# Fitting a minibinder to an SRPBCC family protein

The starting design is a minibinder of 84 residues, with two helices joined by an acidic loop. Both helices lie against the target, an SRPBCC family protein from Mycobacteriales. Every structure and every effect on binding described here is computed, not measured.

Target sequence: MTALLSRELDYLDDAPVRVCRSAVVAVDKDLLFAVIAEDPAQWGCWCAGFTTASRWTTAAPPGVGSRRTMHAFGTDFHETVLAFDAGARFVFRVDECSVPILKAFVEEWRFDAVPNSAQPRTILTWAMAADSPLPVAVMRPFLRIQQAVLMKLAARRLRRRYGR

Starting binder sequence: DEDEDEEELEELEIMAEILAFLRELLVEFQKLYREYSDDDDDDDDDDYDEDHDDDLEYHIKQMIRLLEALIKFLEKALKKFKRR

Co-folded model of the target and the binder:
């Protein structure tokens, strides 16, 4: 495990690499929040490359200061929650990673209901703020393309599994 | 002198670990590409939320190309350090 620099919420605006992508998902925002923020193991069901081995390492209920282990792409991430606004916003930082590809990493998920919709629909926003041993010119397109792929797949899988 | 050798060895180990990770990630994206280039049985007609299937395949291809280029670059860099 490699320790990352501890960054806080302002890193979402300050990081050398920042990428953000949104999608509309036909799922209620409170259910989406529960799936994405409250249940790490569910990431293996909707987020490509993640396993169901992801878990909280601190006692329930989760909230700011809670820690979790996420497992994806053969990599372990140890994370601390920075924001936990139910149904609206979930932010965490990576404290340690089993691969030394990151120097600092903060990730944000936002959930906004689509108003006046006949069925529940959510604008799901995913943002990543990062620094890496690799140059910005490499890391920025890497994260942008990864986000584009994973977000498109996630939107399909979340809708199919939790929609209706 | 001894500290300089340690720093160089740490950089080489970091590069090698990054290289191993990129190789594993390439395998995962190649699997995704095969899955979605063979997705003719995808019933997205009713669930189709635009014409973004071409966008997904395009982005997977772009990731594969980027990963292949990064892997090649790191392999070449590691080879140069080994010879010195």
């Amino acid at each position: 495990m490699t320790a990352l620099l501890s960054r806080e919420l302002d890193y979402l605006d300050d990081a050398p690499v920042r990428v953000c992508r949104s999608a509309v998902v036909a799922v209620d925002k409170d259910l989406l929040f529960a799936v994405i923020a409250e249940d790490p193991a569910q990431w293996g069901c909707w987020c490509a490359g993640f396993t169901t081995a992801s878990r909280w390492t601190t006692a329930a209920p989760p909230g700011v200061g809670s820690r979790r282990t996420m497992h994806a792409f053969g990599t372990d991430f140890h994370e601390t929650v920075l924001a936990f606004d139910a149904g609206a916003r979930f932010v965490f930082r990576v404290d340690e990673c089993s691969v030394p590809i990151l120097k600092a990493f903060v990730e944000e998920w936002r959930f906004d209901a689509v108003p006046n919709s006949a069925q529940p629909r959510t604008i799901l926003t995913w943002a990543m703020a990062a620094d890496s041993p690799l140059p910005v010119a490499v890391m920025r397109p890497f994260l942008r393309i990864q986000q584009a792929v994973l977000m498109k797949l996630a939107a399909r899988r979340l809708r199919r599994r939790y929609g209706r | 002198d001894e500290d300089e050798d340690e720093e160089e060895l740490e950089e080489l180990e970091i590069m090698a670990e990054i290289l191993a990770f990129l190789r594993e990630l390439l395998v995962e994206f190649q699997k995704l590409y095969r899955e979605y280039s063979d997705d003719d049985d995808d019933d997205d007609d009713d669930d189709y939320d635009e014409d973004h299937d071409d966008d997904l395949e395009y982005h997977i291809k772009q990731m594969i190309r980027l990963l292949e280029a990064l892997i090649k670059f790191l392999e070449k860099a590691l080879k140069k350090f080994k010879r010195r």

Binder helix 1 begins along the target's loops: I14, E17 and I18 meet target P100, F21 meets target V99 and I101, and L25 and E28 lean on target F73. Helix 2 lays L56, I60, M63, L66 and L70 along a largely hydrophobic helical stretch of the target, from V138 to L153. This design is the first running best.

## The rim and the helical face

What happens with E17->Q + H52->D, a mutation in each binder helix?

Result: The candidate is predicted to bind more tightly and becomes the running best. Binder Q17 rests on target P100 as the glutamate does. Binder H52 only grazes target K152, whereas D52 forms a salt bridge with it. Binder I18 also moves from target P100 to I101, and binder D42 loses its salt bridge to target R160. The new charge pair is a plausible cause, though neither mutation is tested alone.

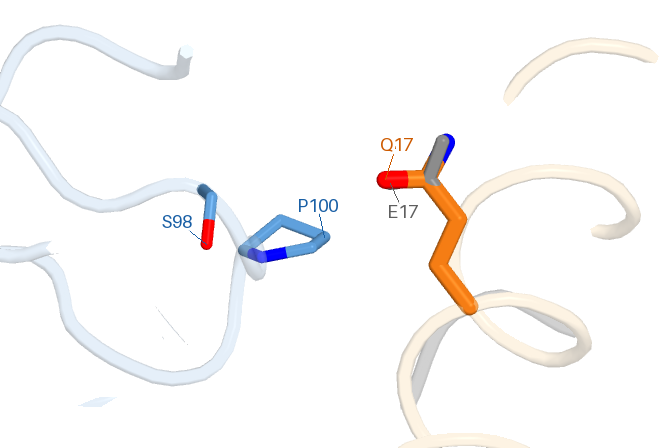
E17->Q beside target S98 and P100, with the old side chain gray, the new one orange and target residues blue. In every panel, a dashed line is a polar contact in that particular model; the text goes by what most predictions agree on, which may be fewer bonds.

How does the binder fare with the chemically conservative pair E28->D + L56->I?

Result: It ranks lower, and both mutations are dropped. Binder D28 still reaches target F73. Binder L56, however, lies against target V149, K152 and L153, and I56 keeps only K152. Branching nearer the backbone may spoil this hydrophobic fit, and a new salt bridge from binder D55 to target K152 does not rescue the pair.

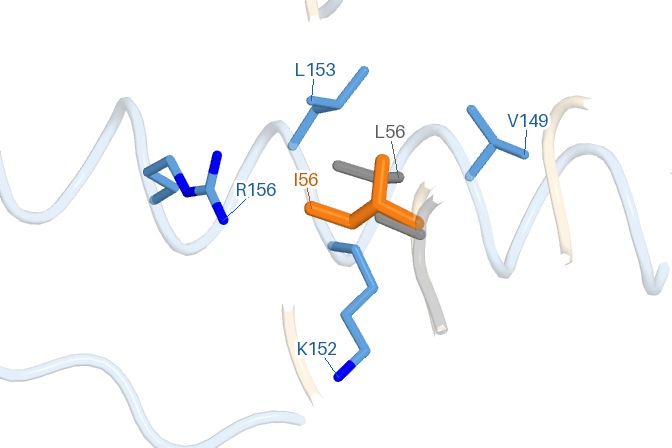
L56->I with target V149, K152, L153 and R156.

What does L25->P + L70->Y do?

Result: The candidate comes out far behind in the prediction and is discarded. In the running best, binder L25 touches target F73 and F142, and binder L70 touches target V138. The mutant cannot be placed reliably, so its contacts are unknown. Proline may disrupt helix 1, and tyrosine may be too bulky for its site.

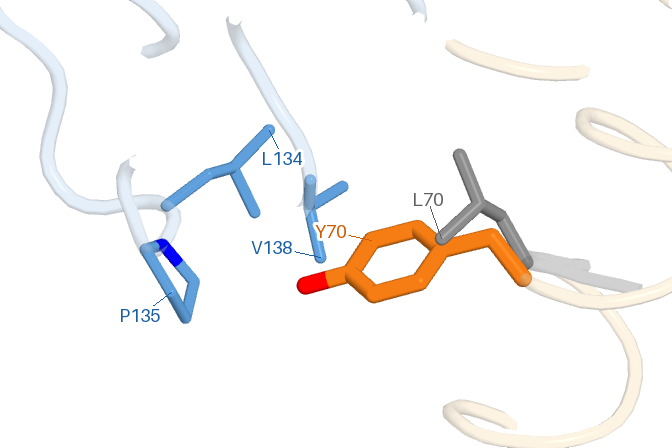
L70->Y with target L134, P135 and V138.

## The target's loops and the central patch

What follows from reversing a charge with E24->R?

Result: Predicted binding is tighter, and R24 joins the running best. Binder E24 hardly reaches target F73. The arginine lies along target F73 and G74, hydrogen bonds to their backbone, and also bonds to target T75. Its length and its hydrogen bond donors probably suit the exposed oxygens of this loop and strand.

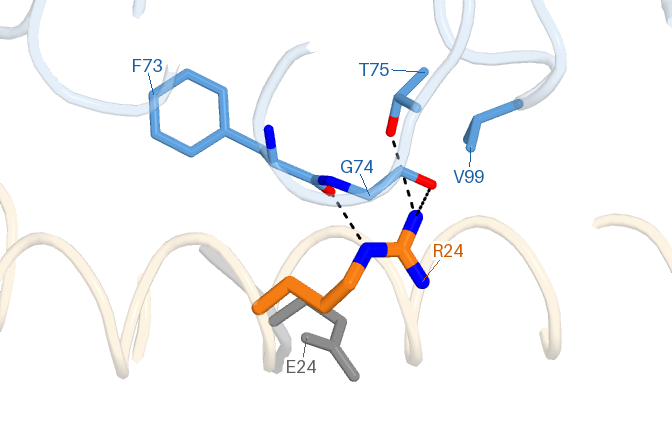
E24->R with target F73, G74, T75 and V99.

Does a hydrophobic side chain, Q17->L, change matters?

Result: The ranking is about the same, so Q17 stays. Either side chain rests on target P100, suggesting that this contact is not particular about polarity.

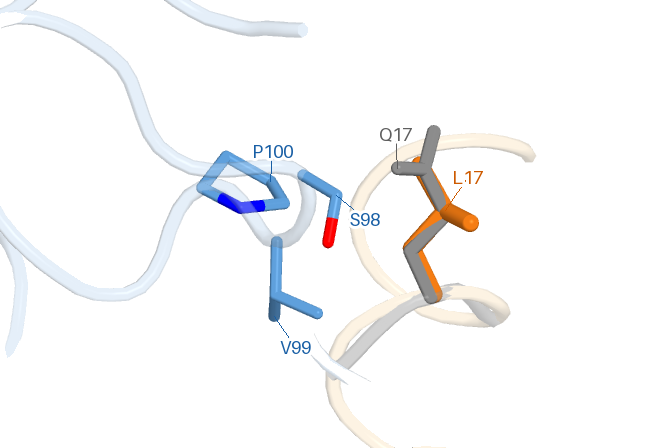
Q17->L with target S98, V99 and P100.

How is M63->W received in the middle of helix 2?

Result: This candidate is predicted to bind more weakly, and M63 is kept. Tryptophan retains methionine's contacts with target F142, I145 and Q146 and adds V149. Elsewhere, helix 1 gains some contacts, but binder F21, L32 and L56 part from target T75, A48 and V149, respectively. The rigid ring may unsettle the surrounding fit even while touching more of the target itself.

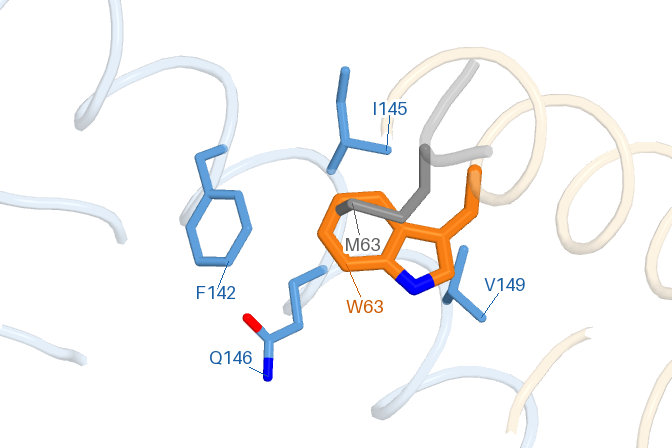
M63->W with target F142, I145, Q146 and V149.

What about F21->L + D47->N?

Result: The prediction is roughly level, and neither is adopted. Binder F21 touches target T75 and V99, while L21 touches V99 and I101, perhaps an even trade. Binder position 47, in the loop, has no lasting target contact in either form.

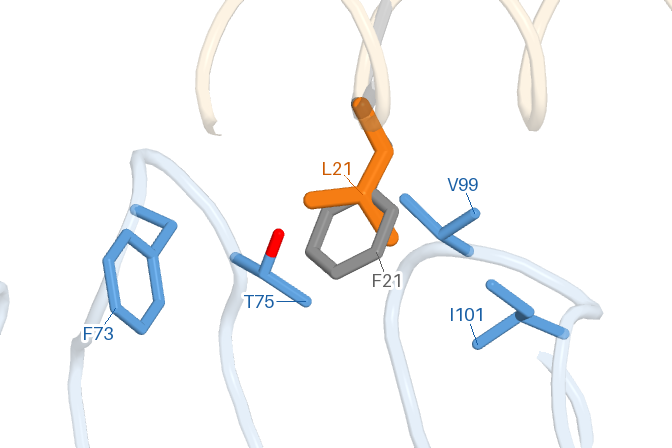
F21->L with target F73, T75, V99 and I101.

Where does Q17->F + R24->M leave the design?

Result: It ranks far lower, so the running best stands. Binder F17 still meets target P100. Binder M24 still lies along target F73 and G74, but the hydrogen bonds to their backbone and to T75 are gone. That loss is the likelier cause, given the effect of arginine alone, although F17 may contribute.

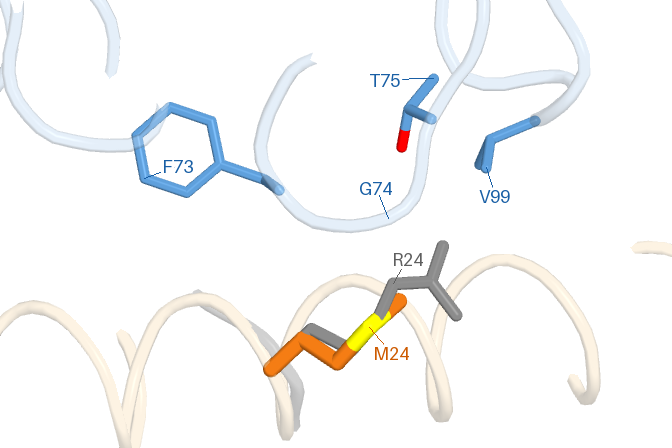
R24->M with target F73, G74, T75 and V99.

What is the effect of L25->I + F29->N, about a helical turn apart?

Result: The pair comes out ahead in the prediction, and both are carried forward. Binder I25 keeps target F73 but lets go of F142. Where binder F29 presses on target Q146 and V149, N29 hydrogen bonds to Q146. Binder F21, L66 and L67 also gain contacts with target I101, P141 and F142, respectively. Pairing amide with amide may help, as may room for the helices to settle, but the two mutations share any credit.

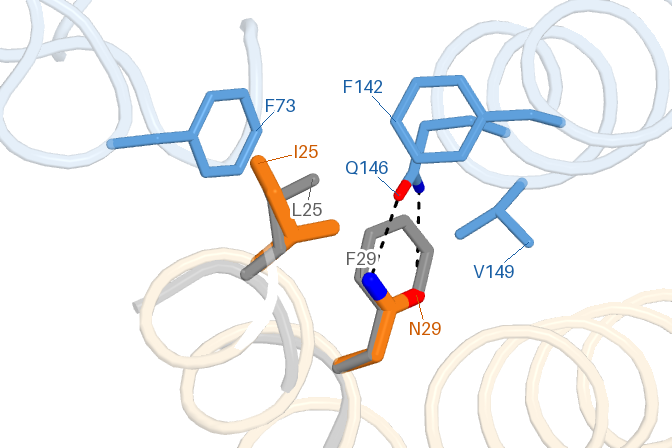
L25->I + F29->N with target F73, F142, Q146 and V149.

## Along binder helix 2

Does removing a charge with D53->N matter?

Result: Predicted binding hardly changes, and D53 remains. Its salt bridge to target R156 becomes a hydrogen bond, while binder Y48 gains contact with that arginine and binder D47 pairs with target R159. These changes may offset one another.

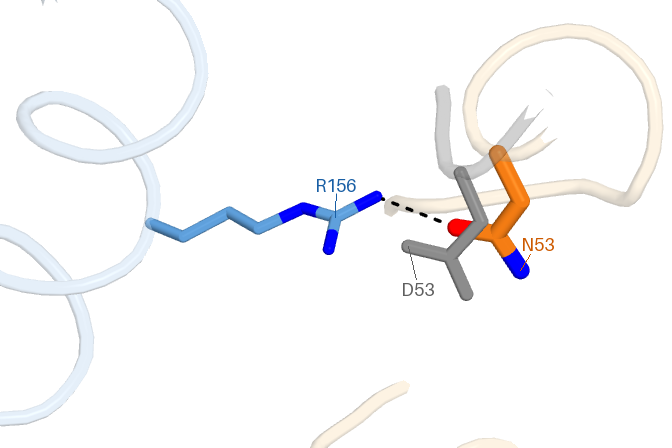
D53->N with target R156.

What comes of the larger side chain in L67->F?

Result: The candidate ranks about level and is not kept. Binder L67 touches target F142, and F67 reaches V138 as well. The binder shifts, bringing its I18 and L19 onto target L134 while lifting its I14 and Q17 off target P100, so contact seems to be relocated more than improved.

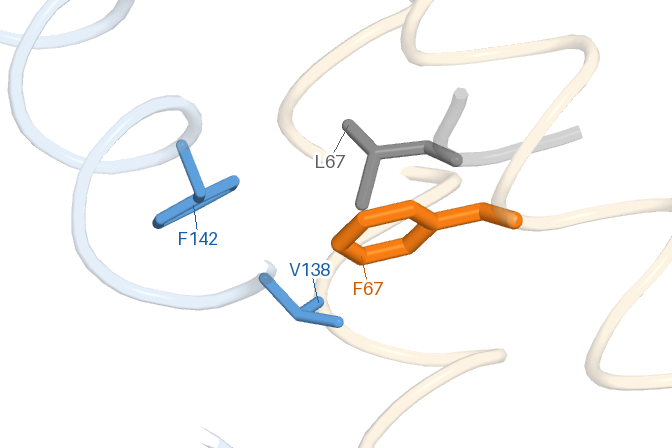
L67->F with target V138 and F142, the old binder overlaid on the new pose.

How does a polar replacement, M63->Q, compare?

Result: It comes out about even, leaving M63 in place. Glutamine keeps the contacts with target F142, I145 and Q146, and hydrogen bonds to Q146 and the F142 backbone. Those bonds may just repay the cost of taking an amide out of water.

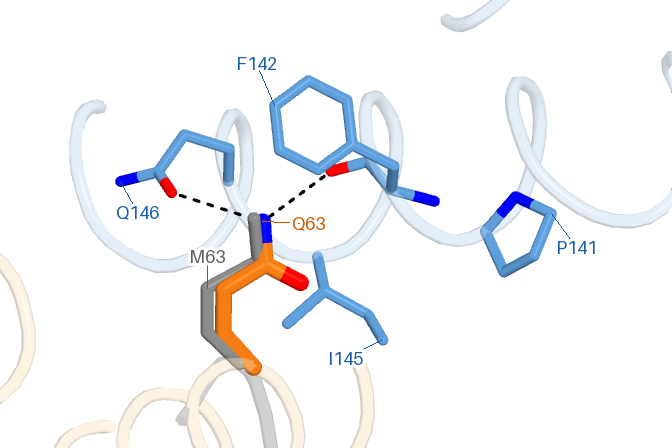
M63->Q with target P141, F142, I145 and Q146.

And what of the combination H59->L + M63->Q?

Result: Again the ranking holds steady, and neither is retained. Binder Q63 makes the same hydrogen bonds, and L59 adds target K152 to histidine's contact with target A148, to no evident advantage.

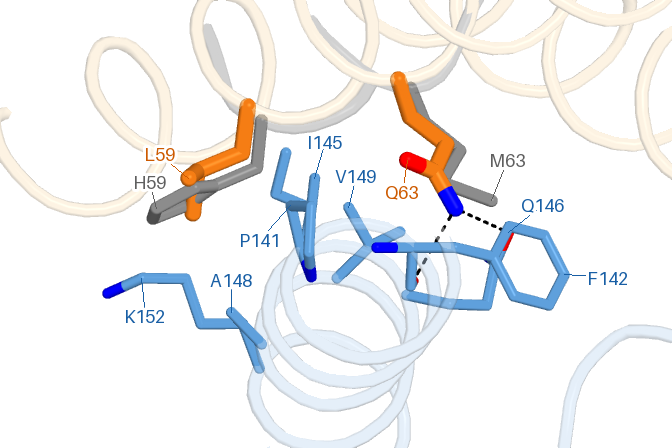
H59->L + M63->Q with target P141, F142, I145, Q146, A148, V149 and K152.

## The flanks of the interface and the binder loop

What happens to the design with F21->L + E28->V?

Result: Predicted binding is similar, and the running best is unchanged. Binder L21 keeps target V99 and I101 but loses T75. Binder V28 stays against target G49 and F73 without glutamate's hydrogen bond to the G49 backbone. Binder I25 gains target F142, which may compensate.

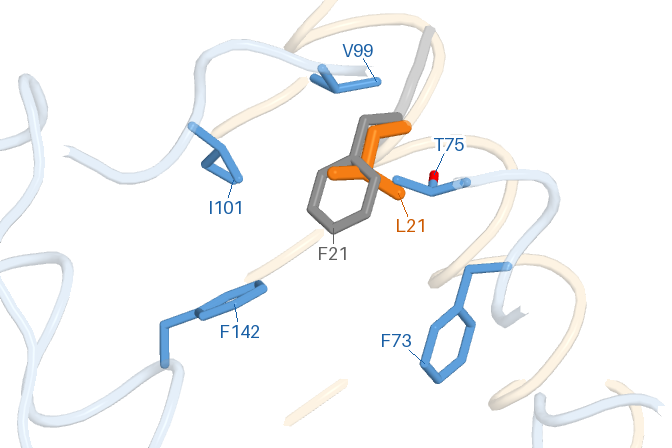
F21->L with target F73, T75, V99, I101 and F142.

How does E28->V + D45->A turn out?

Result: This pair is also close to a tie and is set aside. Binder V28 again gives up the bond to target G49, which appears dispensable. Neither D45 nor A45 in the binder loop holds a steady contact with the target.

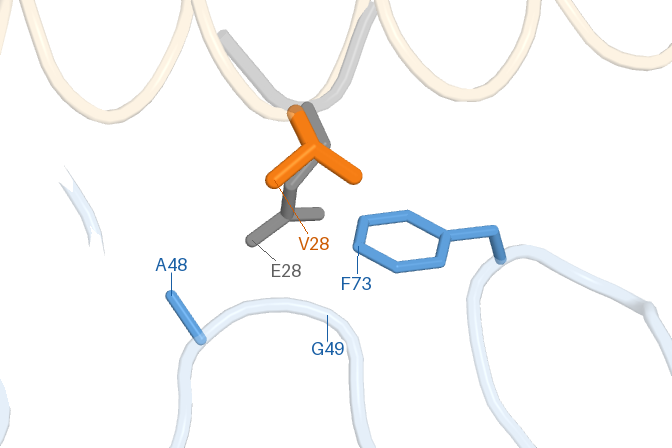
E28->V with target A48, G49 and F73.

What does E7->R + H59->L bring?

Result: There is little change in rank, and neither is taken up. Binder position 7 makes no lasting target contact with either charge. Binder L59 again touches target K152 as well as A148, while binder Q62 loses target I145.

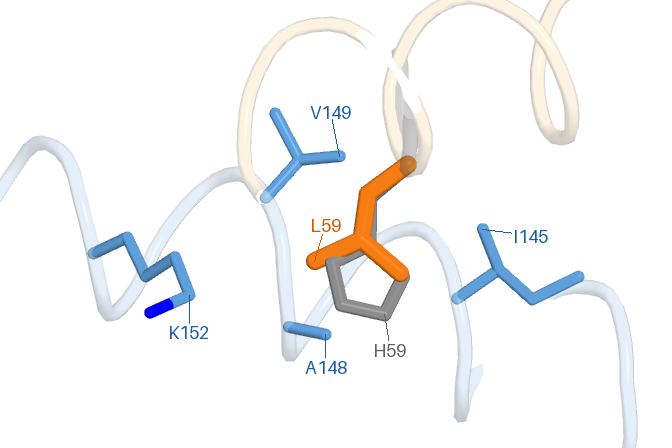
H59->L with target I145, A148, V149 and K152.

Does lengthening a loop side chain with D47->E have an effect?

Result: The prediction is essentially unmoved, and D47 stays. Neither acid engages the target steadily, which probably explains the indifference.

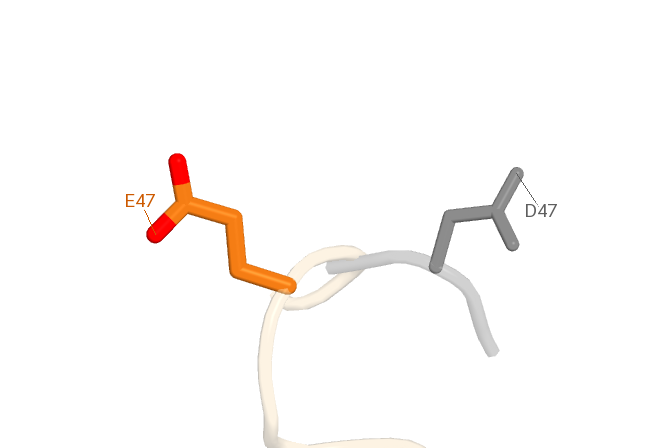
D47->E, with the old binder overlaid on the new pose and no target residue near enough to draw.

How does the isomer swap L70->I fare?

Result: It ranks alongside the running best, which keeps L70. Both side chains meet target V138. Binder E28 loses its hydrogen bond to target G49, again without apparent cost.

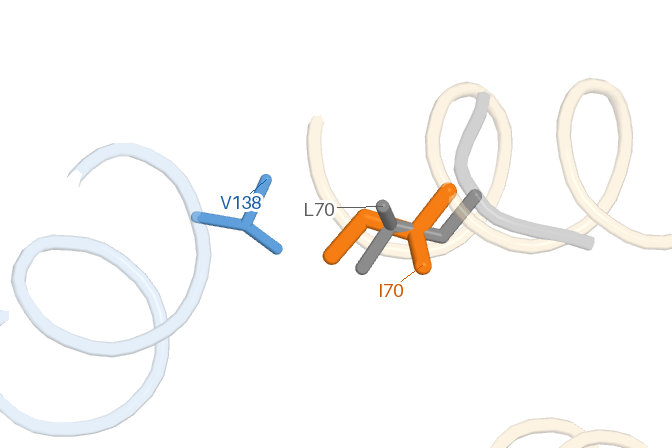
L70->I with target V138.

## The interface as a whole

The best design overall carries E17->Q + E24->R + L25->I + F29->N + H52->D. It ranks far higher than the starting design, and its interface is predicted with confidence.

Final binder sequence: DEDEDEEELEELEIMAQILAFLRRILVENQKLYREYSDDDDDDDDDDYDEDDDDDLEYHIKQMIRLLEALIKFLEKALKKFKRR

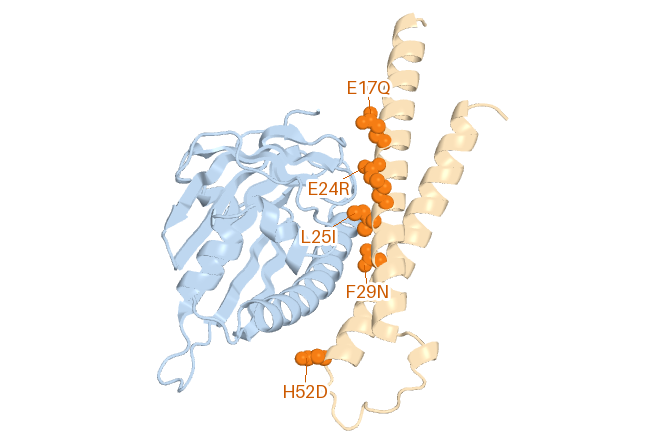
The final complex, with the target pale blue, the binder pale orange and side chains that differ from the start as orange spheres.

The predictions favor a hydrophobic face with well placed polar partners. On binder helix 1, I18, F21 and I25 cover target I101, V99 and F73, and leucine appears to serve at position 21 too. On helix 2, L56, I60, M63, L66, L67 and L70 cover the target's helical stretch from V138 to L153. Binder position 63 does best with a slender, flexible side chain, either methionine or glutamine.

The clearest polar preference is arginine at binder position 24, donating hydrogen bonds to target T75 and the F73 backbone. Binder N29 opposite target Q146 is favored together with I25. Binder D52 is favored together with Q17, although its salt bridge to target K152 is not among the final design's contacts. Target R156 accepts either aspartate or asparagine at binder position 53.

The predictions argue against tryptophan at binder position 63. On the less certain evidence of paired mutations, they also argue against proline at 25, methionine at 24 and isoleucine at 56. The changes tried in the binder's loop, which lack steady target contact, offer no predicted gain.